Designing a minibinder against a Natrialbaceae DUF309 protein

The target is a DUF309 domain-containing protein from Natrialbaceae: MATEETTSETETETESAPDPADSESEPAPDLVEAERRAVHEVELGLEWFQRAQGQLLAFHHATGHGMDHLREAERLLRESGRDDLADNVRDELLPHGVVDDDRWSYDVVENYQRTLLAEARGLERRVRRELTGGRRHVAERRQERAWKERSDKR

The starting binder is: MSDRDREIARLRRLLRRYNRESDALIQEYLVLFHRWEKILDSGGDRAEARRLSDQMQEVMDRMNAVNDLKRAVEDELDAAQ

Predicted structure:
């Protein structure tokens, strides 16, 4: 896709002749655009983490269904007189999914949800509130710019 | 039937109840998740995607509560067997 807008195009032309000190005081519009871009990237990142959460739950769900079918298979094998095969299912496969060890797949889901996803969700809420909240965002950028201008003085 | 056998039977009935509740919640979550994914993939209404995400979190919180109850029953069943 062609970009009609050249990068880096124009607002630097309104500044005075090149002065190293002047170039260190970047214009506020570039900072505002960077903040908008950052909010968008946080939103996209959170969306991918939410996809991962759903995929983890689908993984757990499929594992549980597989184990449910194996429980039924054990029952049918035993009723059919194949206790040897039913014992293989009961002793070799079902303990991984039914008794104590099938918790690991839900533990993965829950841990992901309670750590990374929860923190990403909190970050997205904070960033959205503080950077896209309009008047507060503008006031904070003005105040930050004033601090930078004072710091640039000796 | 011994007291131990009655307790095991009670725990198994309770576990089946929690398994049904968990399965229903998982299915509810996955319906919301697939709808949410479709909106994101198609560039659809992001406000609706956010509402779905909030609903997904509510269902997940309920799933986690049911899972805690299941773990407790499973531990009691292991101890009784």

Every structure and effect described here is a computed prediction, and none rests on a binding measurement.

What happens when the binder's leucine 30 is changed to glutamate? Predicted affinity falls. Leu30 lies in the binder's first helix, against the target's Ala58 and His61. The glutamate instead forms a salt bridge with the target's Arg121, and the binder sits differently. A charge probably suits the original snug site poorly. The starting binder remains the parent sequence, the one from which the next design is made.

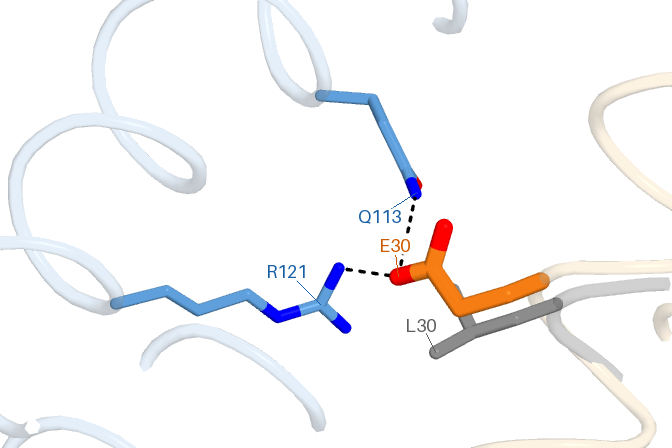
Leucine 30 to glutamate near the target's Gln113 and Arg121, with the old binder laid onto the new pose, the old side chain gray, the new one orange and target residues blue. Dashes in these pictures mark polar contacts in a single prediction; the description keeps to bonds found in a majority of the models.

How does methionine 63 to isoleucine, in the second helix, fare? It is predicted to stabilize the complex. The methionine touches the target's Leu57, whereas the isoleucine rests against its Tyr106, and the binder's Asp23 gains a hydrogen bond to the target's His61. A compact, branched hydrocarbon may fit well against the aromatic ring. This design becomes the parent sequence.

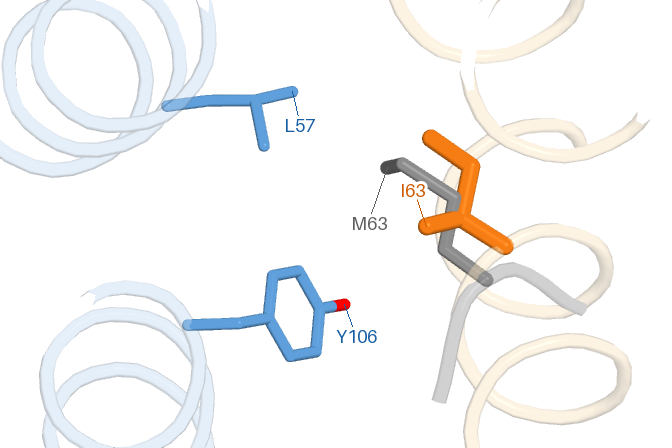
Methionine 63 to isoleucine, with the target's Leu57 and Tyr106.

What about arginine 71 to proline? This design comes out behind in the prediction. The arginine's salt bridges to the target's Asp107 and Glu110 vanish, and the proline makes no lasting contact, although the binder's Gln27 settles against the target's His61. Proline also lacks the backbone NH that a helix needs, which may add to the cost.

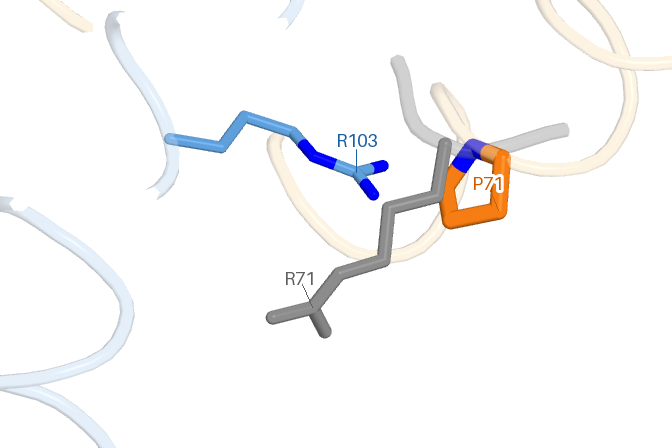
Arginine 71 to proline near the target's Arg103, with the old binder laid onto the new pose.

What follows from combining tyrosine 29 to histidine, leucine 40 to arginine and isoleucine 63 to valine? Predicted affinity falls sharply. In the parent sequence, Tyr29 meets the target's Leu57, Leu40 its Glu47 and Arg51, and Ile63 its Tyr106. The new binder cannot be placed reliably, so its contacts are unknown. Reducing nonpolar surface at all these sites may be too much, but no single mutation can be blamed.

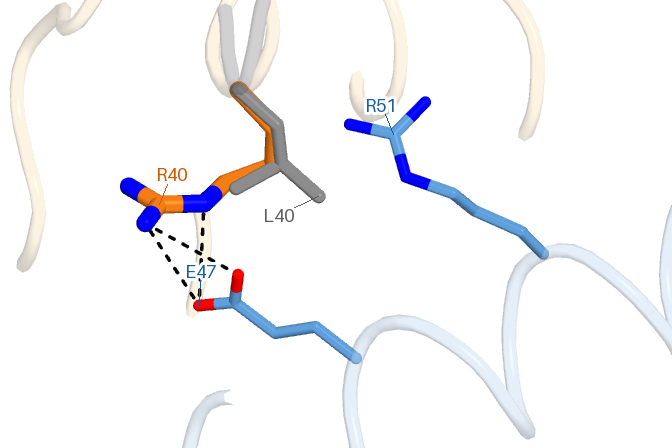
Leucine 40 to arginine, with the target's Glu47 and Arg51.

Suppose aspartate 23 goes to glutamate, phenylalanine 33 to valine, glutamate 37 to glutamine and arginine 71 to glycine: what then? The design lands far behind in the prediction. Glu23 keeps the hydrogen bond to the target's His61, and Gln37 leans on its Arg51. However, Val33 only grazes the target's Gly54, where the phenylalanine covered both Gly54 and Arg51. Gly71 trades the salt bridges for a backbone hydrogen bond to the target's Arg103. Since Gly54 has no side chain, it plausibly leaves a hollow that a ring fills better than valine.

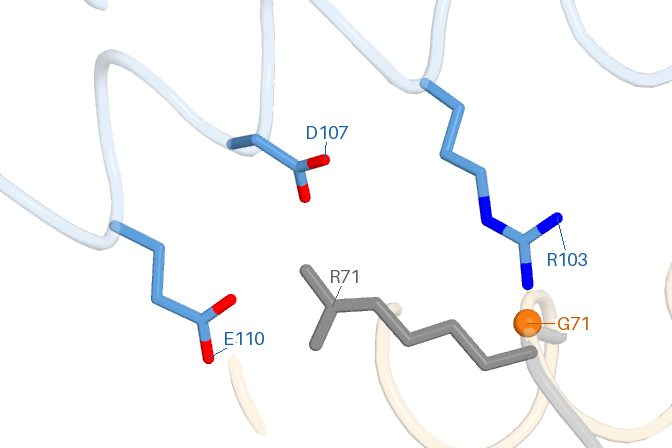
Arginine 71 to glycine, with the target's Arg103, Asp107 and Glu110.

What does glutamine 27 to glutamate do? It is predicted to destabilize the complex severely. Gln27 only brushes the target's His61, the glutamate holds no contact, and the binder shifts to another pose. So small a lost contact does not explain so large an effect.

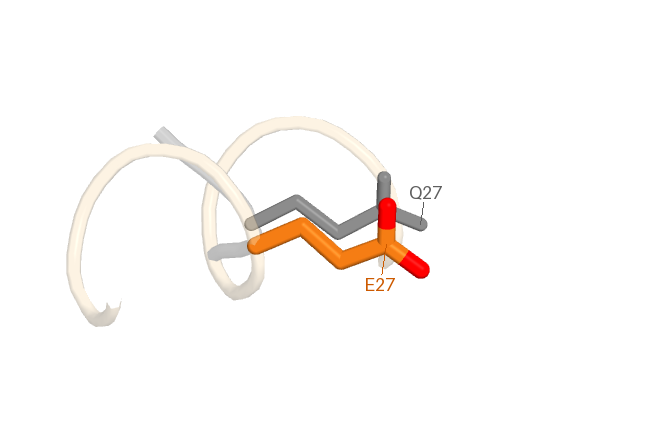
Glutamine 27 to glutamate, with the old binder laid onto the new pose and no target residue close enough to draw.

What is the effect of methionine 60 to phenylalanine, asparagine 64 to serine, aspartate 68 to alanine and alanine 80 to valine? Together they lower predicted affinity. Phe60 keeps the target's Gln113 and exchanges its Leu57 for Gln53 and Val109. Ser64 retains the hydrogen bond to the target's Tyr106 but loses the one to Gln113. Ala68 removes a negative charge near the target's Glu110, and position 80 stays clear of the interface. These mixed changes identify no culprit.

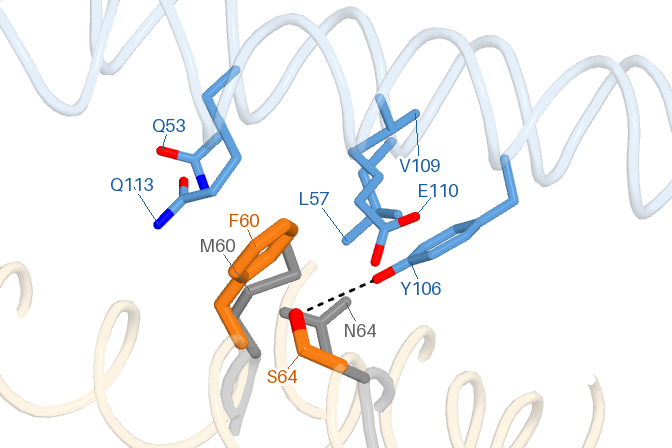
Methionine 60 to phenylalanine and asparagine 64 to serine, with the target's Gln53, Leu57, Tyr106, Val109, Glu110 and Gln113.

Does asparagine 19 to lysine matter? Predicted affinity is essentially unchanged. The asparagine has no regular partner on the target. The lysine forms a salt bridge with the target's Asp102 but also comes near a like charge, and the two effects may cancel. The parent sequence is kept.

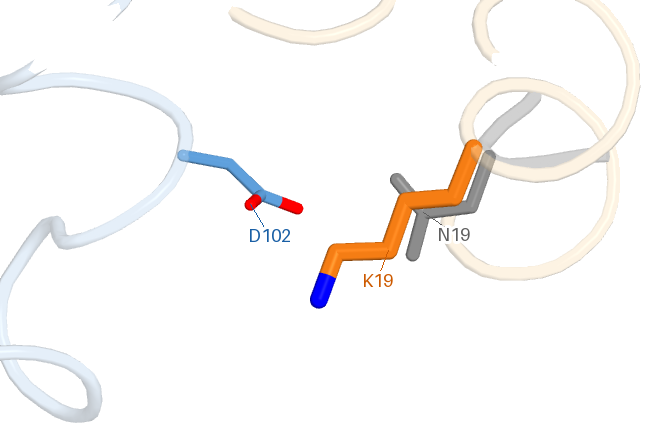
Asparagine 19 to lysine, with the target's Asp102.

How do isoleucine 26 to glutamate, tryptophan 36 to tyrosine and glutamine 57 to methionine work together? The design comes out about level in the prediction and is not carried forward. Glu26 gives up the target's Leu57 but hydrogen-bonds to its His60 and His61, while the binder's Asp23 loses its bond to His61. Tyr36 keeps only the target's Gln50, whereas the tryptophan also reached Glu47 and Arg51. Met57 replaces a hydrogen bond to the target's Arg121 with packing along Gln113, Leu117 and Arg121. Gains and losses seem to balance.

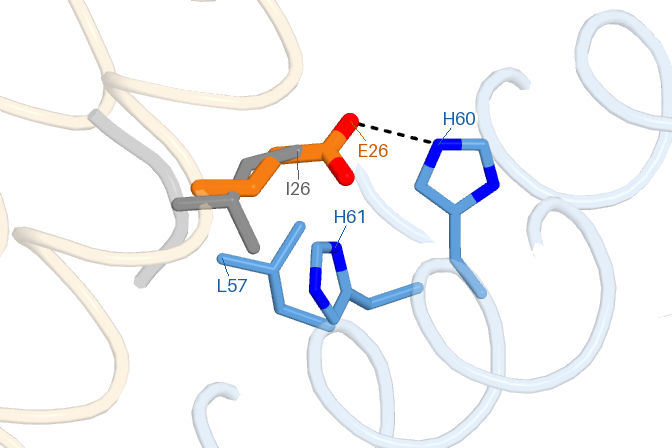
Isoleucine 26 to glutamate, with the target's Leu57, His60 and His61.

What results from glutamine 27 to asparagine, leucine 30 to asparagine, aspartate 41 to glutamate and asparagine 64 to leucine? Predicted affinity drops steeply. Asn27 remains marginal, Asn30 loses the target's Ala58 and only skims His61, and Glu41 drops the salt bridge to its Arg51. Leu64 lies against the target's Tyr106 and Glu110 but cannot make the old hydrogen bonds, and the binder's Ile63 loses Tyr106. The outcome again fits a preference for a nonpolar residue at 30, without isolating it.

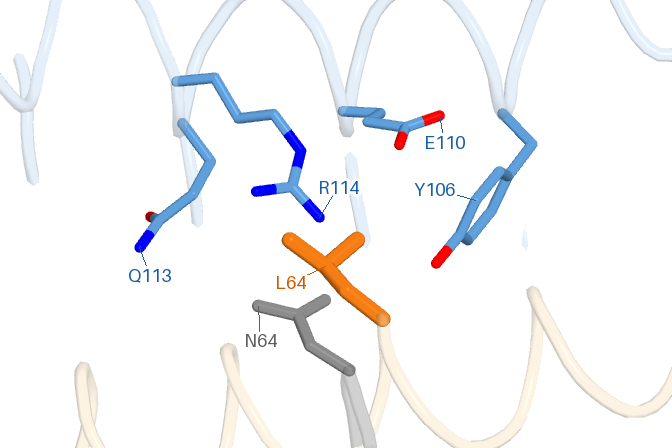
Asparagine 64 to leucine, with the target's Tyr106, Glu110, Gln113 and Arg114.

And aspartate 41 to glutamate with methionine 60 to phenylalanine, asparagine 67 to proline and arginine 71 to methionine? This set is predicted to destabilize the complex greatly. Glu41 keeps the salt bridge to the target's Arg51 this time, and Phe60 meets its Val109 and Gln113. Pro67 still touches the target's Tyr106, as the asparagine did, but may distort the second helix. Met71 forfeits the arginine's salt bridges for a glancing contact with the target's Arg103.

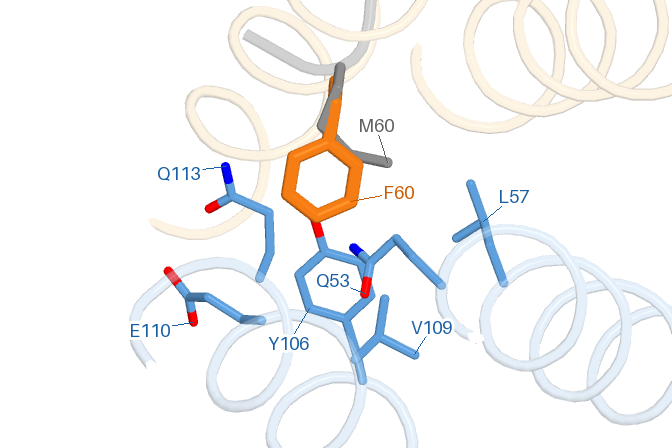
Methionine 60 to phenylalanine, with the target's Gln53, Leu57, Tyr106, Val109, Glu110 and Gln113.

What comes of serine 22 to lysine, glutamine 57 to tryptophan and methionine 60 to phenylalanine? Predicted affinity rises. The serine had no partner, but Lys22 hydrogen-bonds to the target's His60, lies along its Tyr106 and pairs with Asp102. Trp57 exchanges the hydrogen bond to the target's Arg121 for broad contact with Gln50, Leu117 and Arg121. Phe60 keeps the target's Leu57 and Gln113 and adds Gln53 and Val109. The larger side chains probably bury more surface, although Phe60 also appears in designs that fall behind, so the credit belongs to the set. This is the new parent sequence.

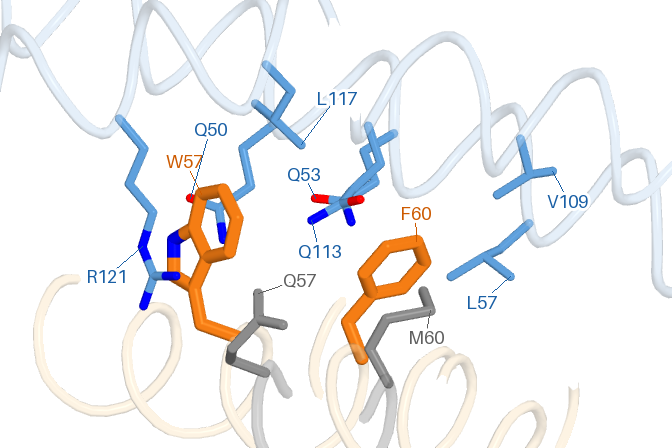
Methionine 60 to phenylalanine and glutamine 57 to tryptophan, with the target's Gln50, Gln53, Leu57, Val109, Gln113, Leu117 and Arg121.

Where do isoleucine 63 to tryptophan, arginine 71 to glutamine and aspartate 75 to glutamate lead? They leave the design far behind in the prediction. Trp63 reaches the target's Leu57 and Val109 as well as Tyr106, but the binder's Phe60 loses Val109 and its Asn64 loses the bond to Tyr106, which suggests crowding. Gln71 and Glu75 both let go of the target, giving up links to its Arg103, Asp107 and Glu110.

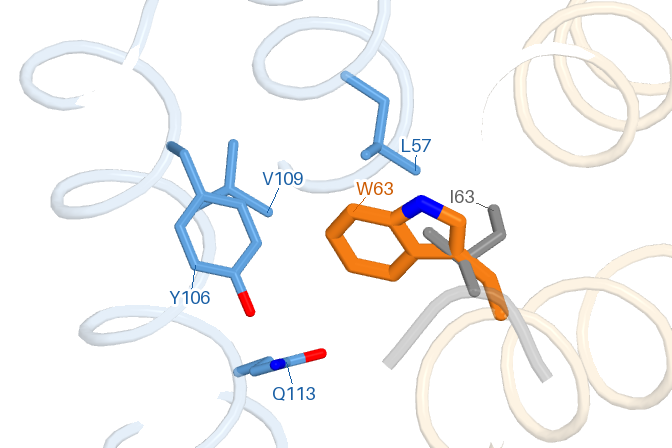
Isoleucine 63 to tryptophan, with the target's Leu57, Tyr106, Val109 and Gln113.

How does the complex respond to tyrosine 29 to arginine, arginine 50 to phenylalanine and methionine 56 to glutamate? It is predicted to be less stable. Arg29 still touches the target's Leu57 and hydrogen-bonds to Gln113, but leaves Gly54. Phe50 replaces a repulsion from the target's Arg128 with packing, at the price of a salt bridge to Glu124. Glu56 loses the methionine's contact with the target's Gln50, and the binder's Phe60 parts from the target's Gln53 and Leu57. Looser central packing may outweigh the new salt bridges from the binder's Asp54 to the target's Arg121 and Arg125.

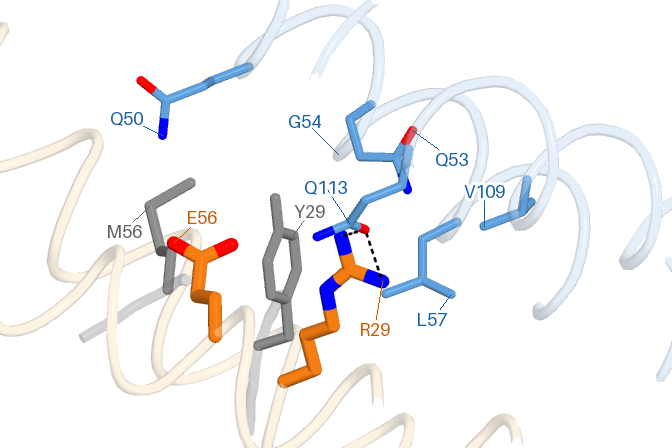
Tyrosine 29 to arginine and methionine 56 to glutamate, with the target's Gln50, Gln53, Gly54, Leu57, Val109 and Gln113.

What if phenylalanine 33 goes to glycine, arginine 46 to lysine, isoleucine 63 to valine and arginine 71 to lysine? Predicted affinity declines. Val63 still meets the target's Tyr106, and Lys71 preserves the salt bridges to its Asp107 and Glu110. The clearer losses are Gly33, which leaves the target's Arg51 and Gly54 uncovered, and Lys46, which no longer pairs with its Glu47. As with valine at 33, the missing ring is a plausible cause.

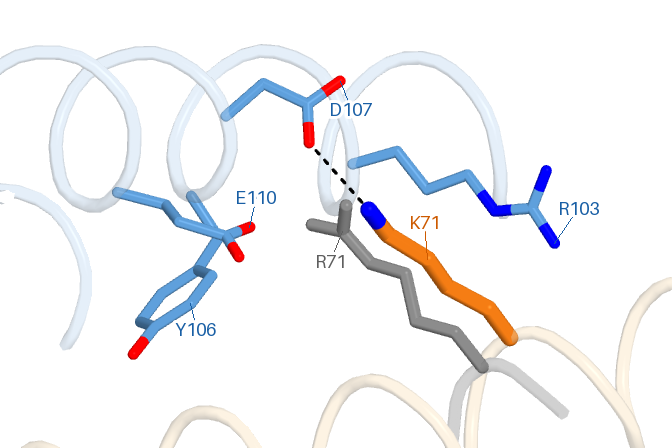
Arginine 71 to lysine, with the target's Arg103, Tyr106, Asp107 and Glu110.

What do serine 53 to methionine, aspartate 61 to glutamate, asparagine 64 to serine and arginine 71 to asparagine bring? The design comes out ahead in the prediction and is carried forward. Met53 swaps a hydrogen bond to the target's Gln50 for packing against Leu46 and Gln50. Glu61, longer than the unpaired aspartate, reaches the target's Arg114, and Ser64 moves its hydrogen bonding from the target's Tyr106 to Glu110 and Arg114. Asn71 gives up the salt bridges but hydrogen-bonds to the target's Arg103 without bringing a like charge. Those bridges therefore seem dispensable in this combination, though no mutation is tested alone.

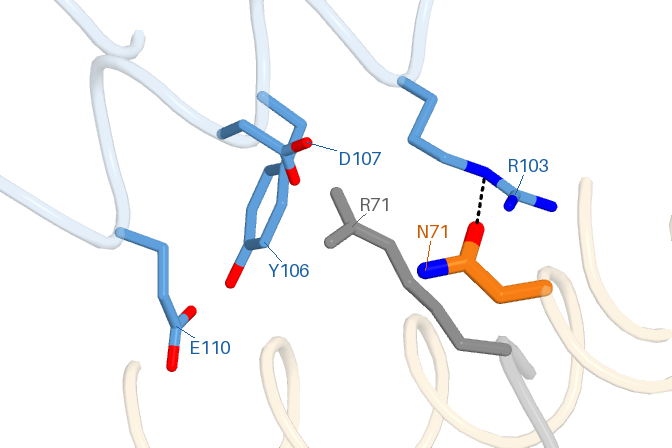
Arginine 71 to asparagine, with the target's Arg103, Tyr106, Asp107 and Glu110.

This last design is the best overall, far ahead of the starting binder in the prediction and with a confidently modelled interface: MSDRDREIARLRRLLRRYNREKDALIQEYLVLFHRWEKILDSGGDRAEARRLMDQMWEVFERISAVNDLKNAVEDELDAAQ

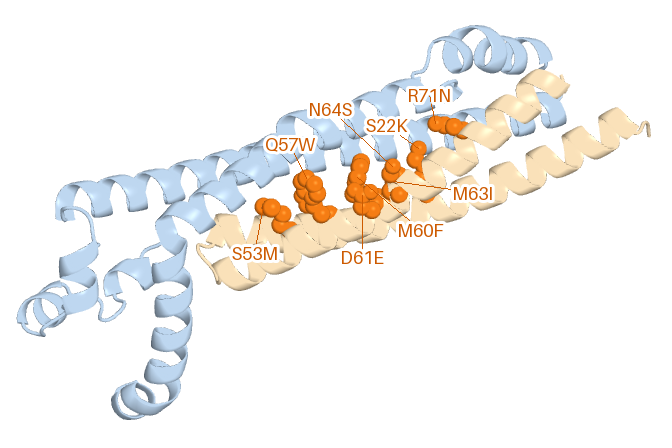
The final complex, with the target pale blue, the binder pale orange and side chains that differ from the start as orange spheres.

What, then, does this target want? The predictions favor a largely nonpolar center. On the binder's first helix, that means Leu30 against the target's Ala58 and His61, aromatic rings at 29 and 33 by its Leu57 and Gly54, and Leu40 along its Arg51. On the second helix, isoleucine at 63 against the target's Tyr106 is the only gain traced to a single mutation. Met53, Trp57 and Phe60, which cover the target's Leu46, Leu117 and Val109 respectively, are supported only in combination.

Around that center, the favored designs match the target's polar groups: the binder's Lys22 and Asp23 face histidines, its Glu37, Asp41, Asp54, Glu61, Glu74 and Asp75 face arginines, and its Arg46 faces glutamates. Small hydrogen-bonding residues serve at 64 and 71 in the final combination. The predictions disfavor glutamate at 27 or 30 and, less certainly, helix prolines, small residues at 33, tryptophan at 63 and charges at 29, 40 or 56.